A binder to this site on a YcfA family protein faces mixed chemistry: charged side chains and exposed backbone lie beside aromatic rings, and polar groups that give up water need new partners.

Target: MVTRDFSGYDVMKVLVNKGNFERTRVRGDHVRLEWVHPDGSDVETRHVTVPLHDRVRVGTLRQIAENAGAKEFDAFCRWVDRNR

Starting nanobody: ELQLVESGGGLVQAGGSLTVSCAASGRTIRKYAMAWSRQAPGKERELVAGIYSSGSTSYADTVKGRFTISRDNAKNTLYLQMNSLKPEDTAMYYCAASTTISEELFSEVKYWGQGTQVTVSG

In silico complex, binder last:
């Protein structure tokens, strides 16, 4: 069993500190993160929008995980939990 | 294209210190997640320390407080400072670069160095 109870700040911080994502823009209470493939931007770029709420809804958390490149949602949650 | 060459290994007495270096060429290391892994004879390769593009670091429990990973982007070089060395630290130390660094995001080491031997006696 894995927790899915995270704030948006937890998710954003883990993606930036341990996921090589960079913040590009804040709009209201949402932050946009970008990951650019180190071998070149024409290889791959990923974008993730994270709502900076006290608790991210599970459906939104699933979308964040997919956009970040996670292959399994539970693995993403374990990773965030371990590194928050 | 990214090439990694380790140096600085050697024989050191238990309790001693050693710095190993990894010189990178072909590309800058700034955007890669960089790591040191090690492999002792008869054992599987294990992650020792990692440093993300953000500058955040991670360490295996067995080396926390004794080892420090760092990078110098201007010199395109990764370092591992090893203090309070133990015979159990004896291994071939490998520099590694990944395009992302997370076991759960299935980050894959794309570039490996050839390794530098560290032997701790006593």
């Amino acid at each position: 069993m894995v927790t899915r109870d995270f704030s948006g700040y937890d998710v954003m911080k883990v993606l930036v500190n341990k996921g090589n994502f960079e913040r590009t823009r804040v709009r209201g209470d949402h932050v946009r993160l970008e990951w650019v493939h180190p071998d070149g931007s024409d290889v791959e770029t990923r974008h993730v929008t994270v709502p900076l709420h006290d608790r991210v809804r599970v459906g939104t958390l699933r979308q964040i995980a997919e956009n970040a490149g996670a292959k399994e949602f539970d693995a993403f949650c374990r990773w965030v939990d371990r590194n928050r | 294209e990214l090439q990694l060459v380790e140096s600085g290994g050697g024989l050191v007495q238990a309790g001693g210190s050693l710095t190993v270096s990894c010189a990178a060429s072909g590309r800058t290391i700034r955007k890669y997640a960089m790591a040191w892994s090690r492999q002792a004879p008869g054992k599987e390769r294990e992650l020792v320390a990692g440093i993300y593009s953000s500058g955040s670091t991670s360490y295996a429990d067995t080396v926390k407080g004794r080892f420090t990973i760092s990078r110098d982007n201007a010199k395109n070089t990764l370092y591992l400072q090893m203090n309070s060395l133990k015979p159990e630290d004896t291994a071939m130390y490998y520099c590694a670069a990944s395009t992302t660094i997370s076991e759960e995001l299935f980050s894959e080491v794309k570039y490996w160095g050839q390794g530098t031997q560290v032997t701790v006696s006593g």

Every structure and outcome here is computed, with nothing measured in a lab. Numbering is sequential along each chain. Each mutant is made from, and compared with, the best design so far, and all replacements are in the binder.

## Mutant 1

Would one expect S53→Y and T100→N to weaken predicted binding?

Result: Yes, far weaker binding is predicted. In CDR2, S53 hydrogen-bonds to target N20; in CDR3, T100 rests against target W35. Tyrosine may be too bulky here, but the mutant cannot be placed reliably.

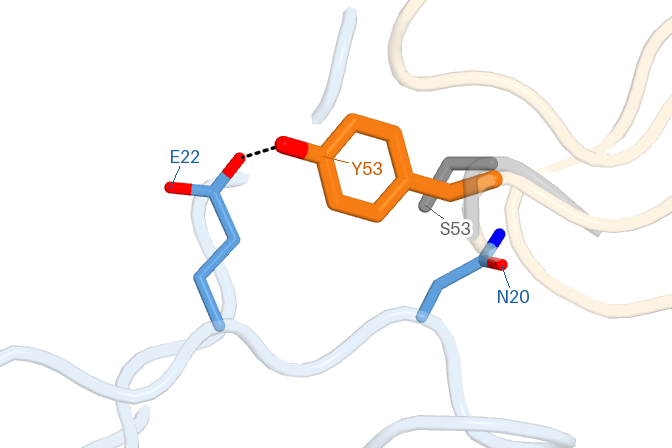
S53→Y near target N20 and E22, with the old side chain gray, the new orange and target residues blue. Throughout, dashed lines are the polar contacts of just the one model drawn; the text counts only contacts that most of the models share.

## Mutant 2

Are Y32→L, Y52→G and E104→D likely to reinforce the interaction?

Result: No, it is likely to be severely undermined. Originally, Y32 hydrogen-bonds to target D39, Y52 lies against target K18, and E104 pairs with target R82. Shorter residues may not reach, though the new arrangement is uncertain.

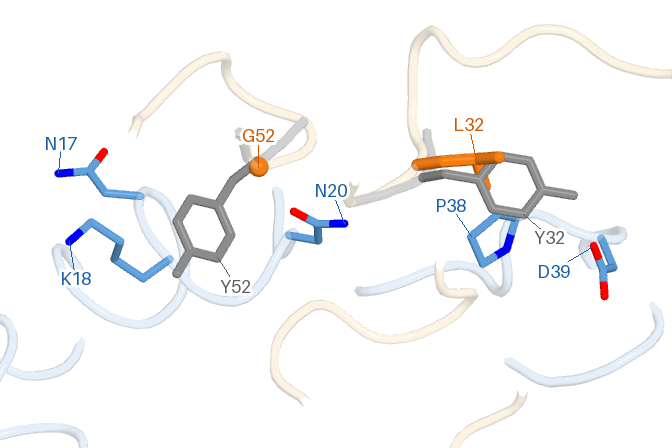
Y32→L and Y52→G, laid onto the earlier pose, near target K18, P38 and D39.

## Mutant 3

Is a mutant with R30→K, Y52→F and F106→L expected to keep, gain or lose binding?

Result: It is likely to lose heavily. R30 and F106 only graze the target, which casts suspicion on the lost Y52 hydroxyl, but no dependable complex emerges to check this.

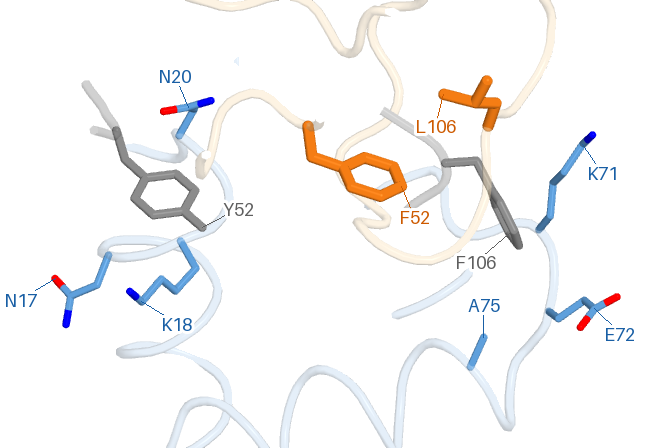
F106→L and Y52→F near target K71 and K18.

## Mutant 4

Do S53→Y and L105→I improve predicted binding, or are they a liability?

Result: They are a large predicted liability. L105 nestles against target A70, F76 and W79. Isoleucine's branching may fit poorly, or the recurring Y53 may be responsible; the mutant's placement is unresolved.

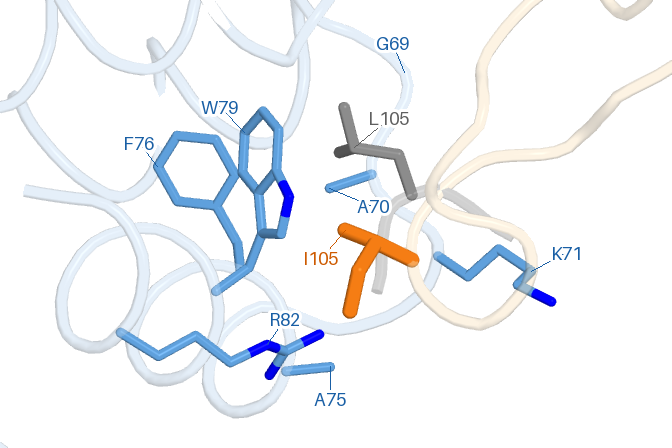
L105→I near target A70, F76 and W79.

## Mutant 5

How would T100→M and Y111→L change engagement with the target?

Result: Modelled engagement weakens sharply. Leucine cannot reproduce Y111's hydrogen bond to target D39, and methionine may crowd target W35, although no trustworthy pose shows this.

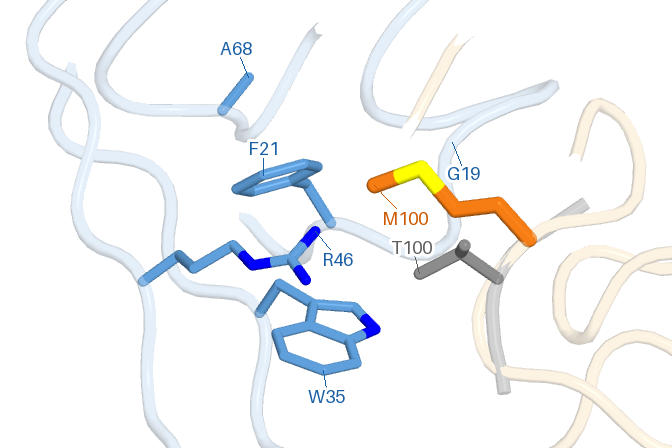
T100→M near target F21 and W35.

## Mutant 6

Would one expect Y52→F, S56→V and T99→Q to weaken binding?

Result: Yes, much weaker binding is expected. S56 touches target N17, while T99 fits against target H37 and P38. All three replacements remove hydroxyls, but the uncertain complex leaves the cause open.

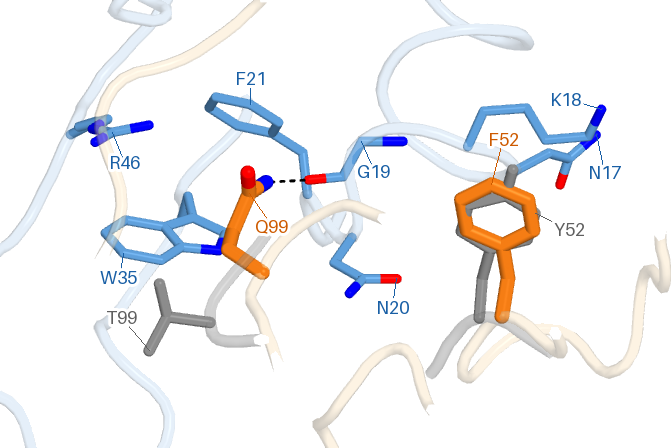
T99→Q and Y52→F near target W35 and K18.

## Mutant 7

Is the interaction likely to be reinforced by K31→H and I101→D?

Result: No, it is likely to be greatly undermined. K31 leans on target P38, and I101 brushes target K18. Partly burying aspartate could be costly, but the new contacts cannot be established.

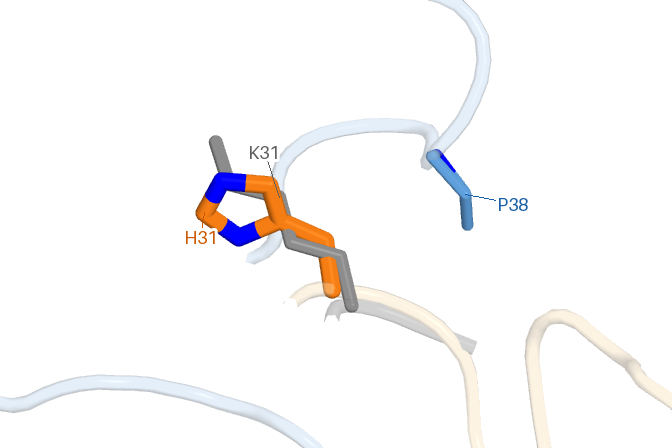
K31→H beside target P38.

## Mutant 8

With K31→R and F106→Y, is binding expected to hold, rise or fall?

Result: It is expected to rise, and both replacements are carried forward. In CDR1, R31 keeps lysine's contacts with target N20 and P38 and also reaches target V36. In CDR3, Y106 settles against target G69, where phenylalanine only skims target K71. Either added contact could help.

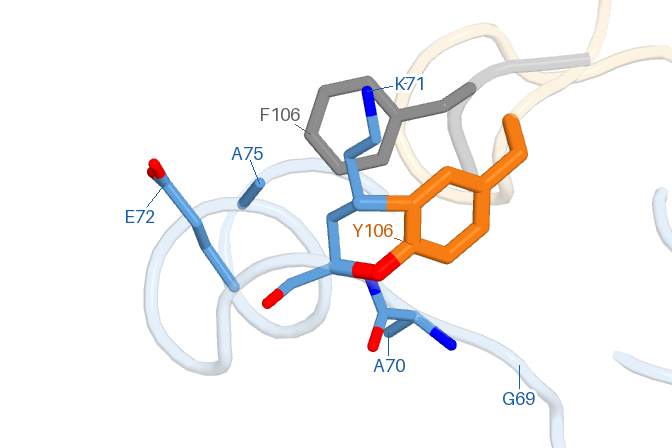
F106→Y near target G69 and K71.

## Mutant 9

Are S58→D, S107→T and V109→K an improvement or a liability?

Result: They improve predicted binding and are all kept. None of the old residues contacts the target steadily. D58 in CDR2 now forms a salt bridge with target K18, while T107 and K109 make only glancing contact. Binder K110 loses its bridge to target D39, and binder Y32 gains a hydrogen bond to target P38's backbone. The new charge pair plausibly helps, but is not tested alone.

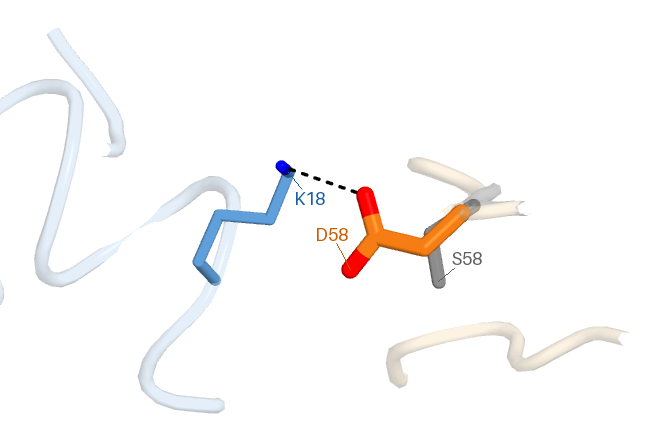
S58→D beside target K18.

## Mutant 10

What would R30→Q and Y52→R do to engagement?

Result: Predicted engagement drops steeply, leaving no reliable pose. Glutamine cannot keep the salt bridge R30 now makes with target E22, and R52 may repel target K18.

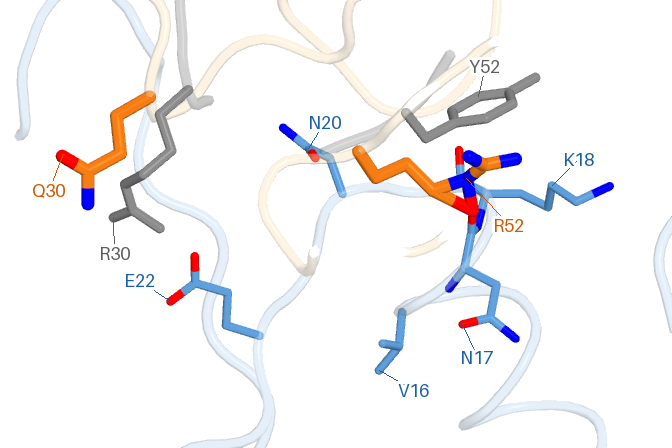
Y52→R and R30→Q near target K18 and E22.

## Mutant 11

Would one anticipate poorer predicted binding from R31→A, S53→G and Y106→N?

Result: Yes, poorer binding is expected. Backbone hydrogen bonds to target N20 survive, but A31 misses target V36 and G53 loses serine's side-chain bond to target N20. N106 shifts its hydrogen bond from target A68 to G69. The smaller residues probably cover less surface.

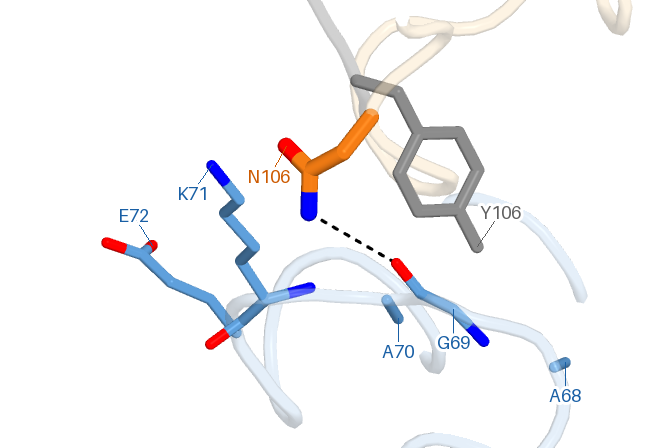
Y106→N near target A68, G69 and K71.

## Mutant 12

Are R31→F and L105→F likely to strengthen the interaction?

Result: No, they likely undermine it. F105 spreads onto target A68, G69 and A70 but leaves A75, while F31 loses target V36. Binder R30's salt bridge also disappears, so losses in CDR1 may outweigh the broader packing.

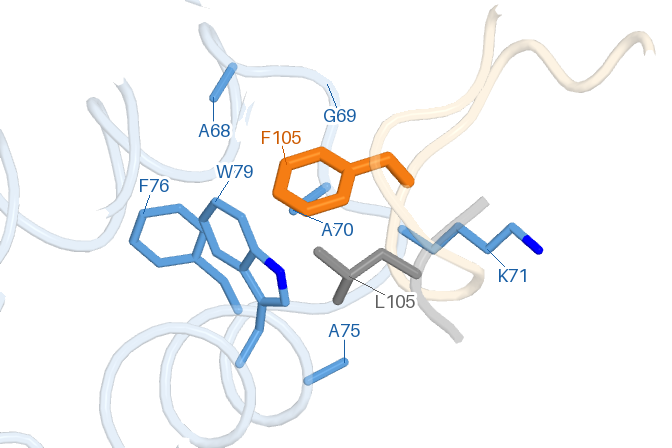
L105→F near target A70, F76 and W79.

## Mutant 13

Is Y52→S with L105→G expected to keep, gain or lose binding?

Result: A large loss is likely. S52 gives up packing against target K18, and G105 leaves target A75, F76 and W79 without its cover. Both sites appear to need bulk.

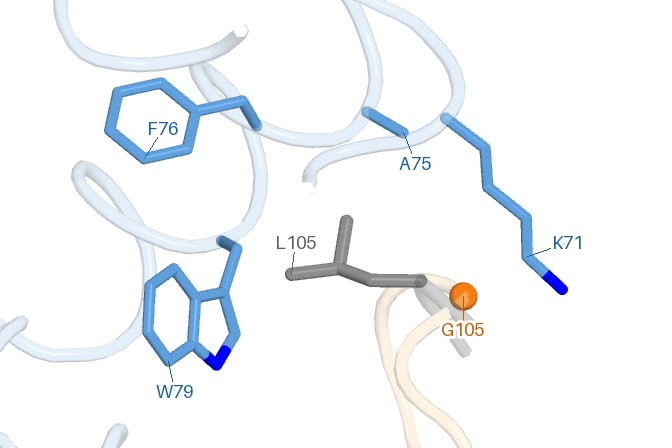
L105→G near target A75, F76 and W79.

## Mutant 14

Do S54→H and I101→Q help modelled binding or hinder it?

Result: They are predicted to hinder it greatly. H54 moves its hydrogen bond from the backbone of target N17 to V16. Q101 loses the packing isoleucine now has against target G19 and W79, a surface that probably prefers nonpolar partners.

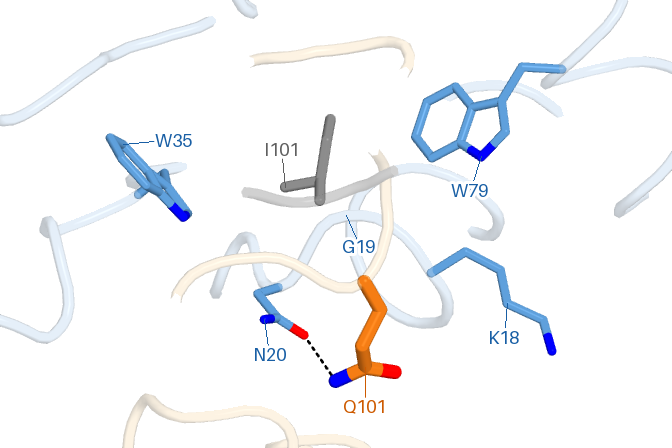
I101→Q near target G19 and W79.

## Mutant 15

How would S98→T and E108→G alter engagement?

Result: Computed engagement strengthens, and both replacements are retained. In CDR3, E108 only brushes target H37 and R46, while S98, T98 and G108 have no lasting target contact. The contacts do not explain this gain.

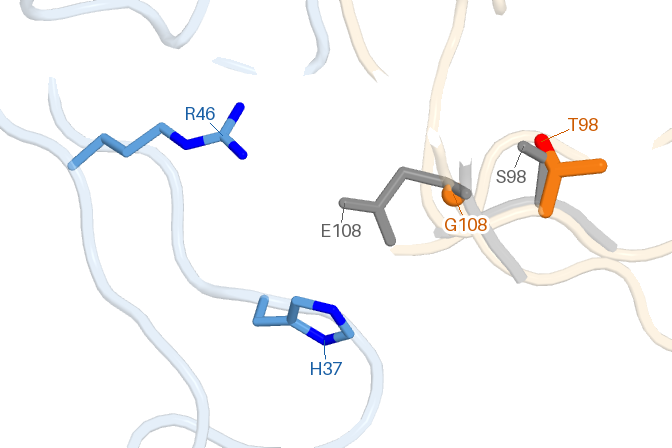
E108→G and S98→T with target H37 and R46.

## Mutant 16

Would one expect a mutant with Y32→R and Y52→F to bind less well?

Result: Yes, far weaker binding is expected. R32 forms a salt bridge with target D39 but loses the hydrogen bond to target P38's backbone; F52 still meets target K18. Bridges to target E22 and R78 vanish elsewhere, and the new pair apparently cannot compensate.

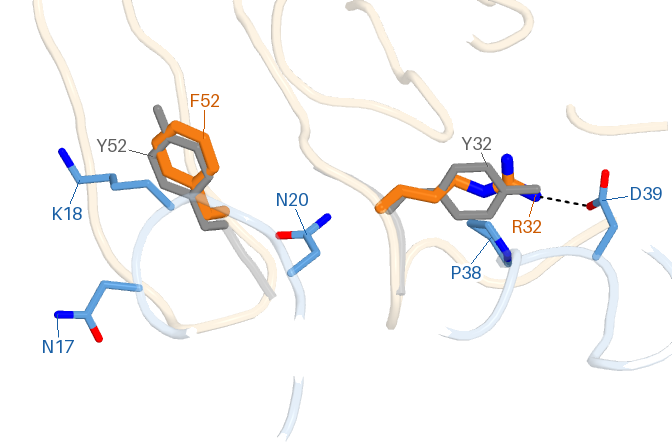
Y32→R and Y52→F near target P38, D39 and K18.

## Mutant 17

Is reinforcement likely from R31→L, S56→T and Y111→N?

Result: No, the interaction is likely to suffer badly. L31 preserves arginine's contacts and T56 still hydrogen-bonds to target N17, but N111 loses hold of target D39. Its shorter reach is a plausible cause.

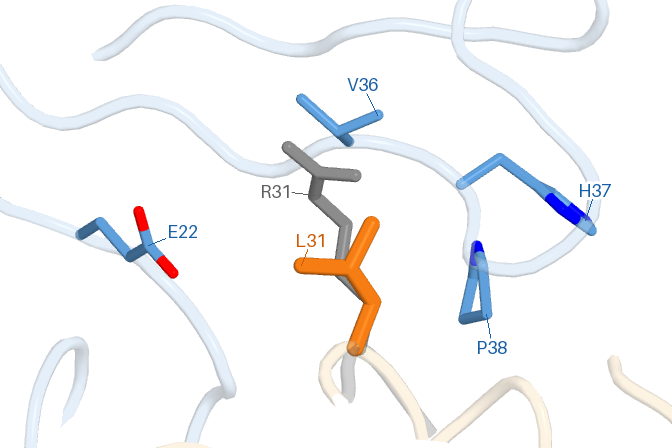
R31→L near target V36 and P38.

## Mutant 18

Is binding expected to hold, rise or fall with R31→S, Y52→N and S56→Y?

Result: It is expected to fall sharply. S31 loses target V36, and N52 trades packing against target K18 for hydrogen bonds to the backbone of target V16 and N17. Y56 reaches target K18, but seemingly cannot make up the losses.

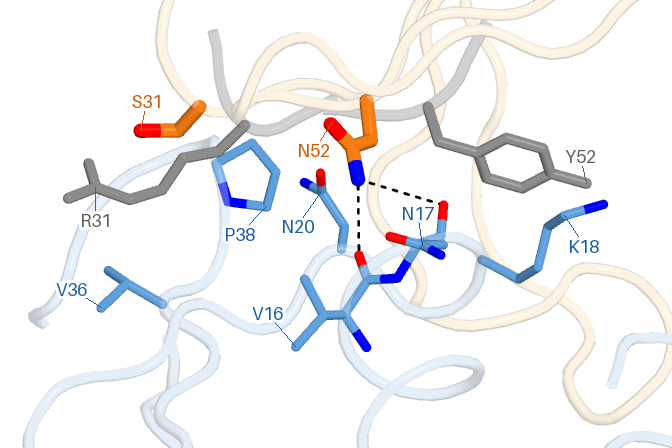
R31→S and Y52→N near target V36, N17 and K18.

## What the target wants

The best design overall is mutant 15, with far better predicted binding than the start: ELQLVESGGGLVQAGGSLTVSCAASGRTIRRYAMAWSRQAPGKERELVAGIYSSGSTDYADTVKGRFTISRDNAKNTLYLQMNSLKPEDTAMYYCAATTTISEELYTGKKYWGQGTQVTVSG

It carries K31→R, S58→D, S98→T, F106→Y, S107→T, E108→G and V109→K.

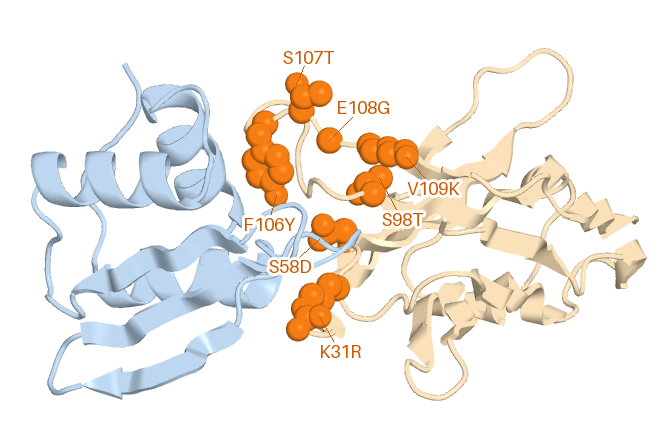
The final complex, target pale blue and binder pale orange, with side chains changed from the start as orange spheres.

Because replacements always come in groups, individual preferences are inferences. In CDR1, the predictions favor R30 opposite target E22 and a long side chain at 31 against target V36 and P38. They also favor tyrosines at binder positions 32 and 111, both hydrogen-bonding to target D39.

In CDR2, they favor Y52 and an acidic residue at 58 around target K18, with small polar serines at 53, 54 and 56 along target N17 and N20. In CDR3, they favor aliphatic I101 and L105 against target W79, acidic E104 facing target R78 and R82, and Y106 against target G69.

The predictions argue against shrinking the packing residues, putting a bulky ring at binder position 53, or replacing the interface tyrosines. Every mutant that alters binder Y52, even to phenylalanine, fares far worse.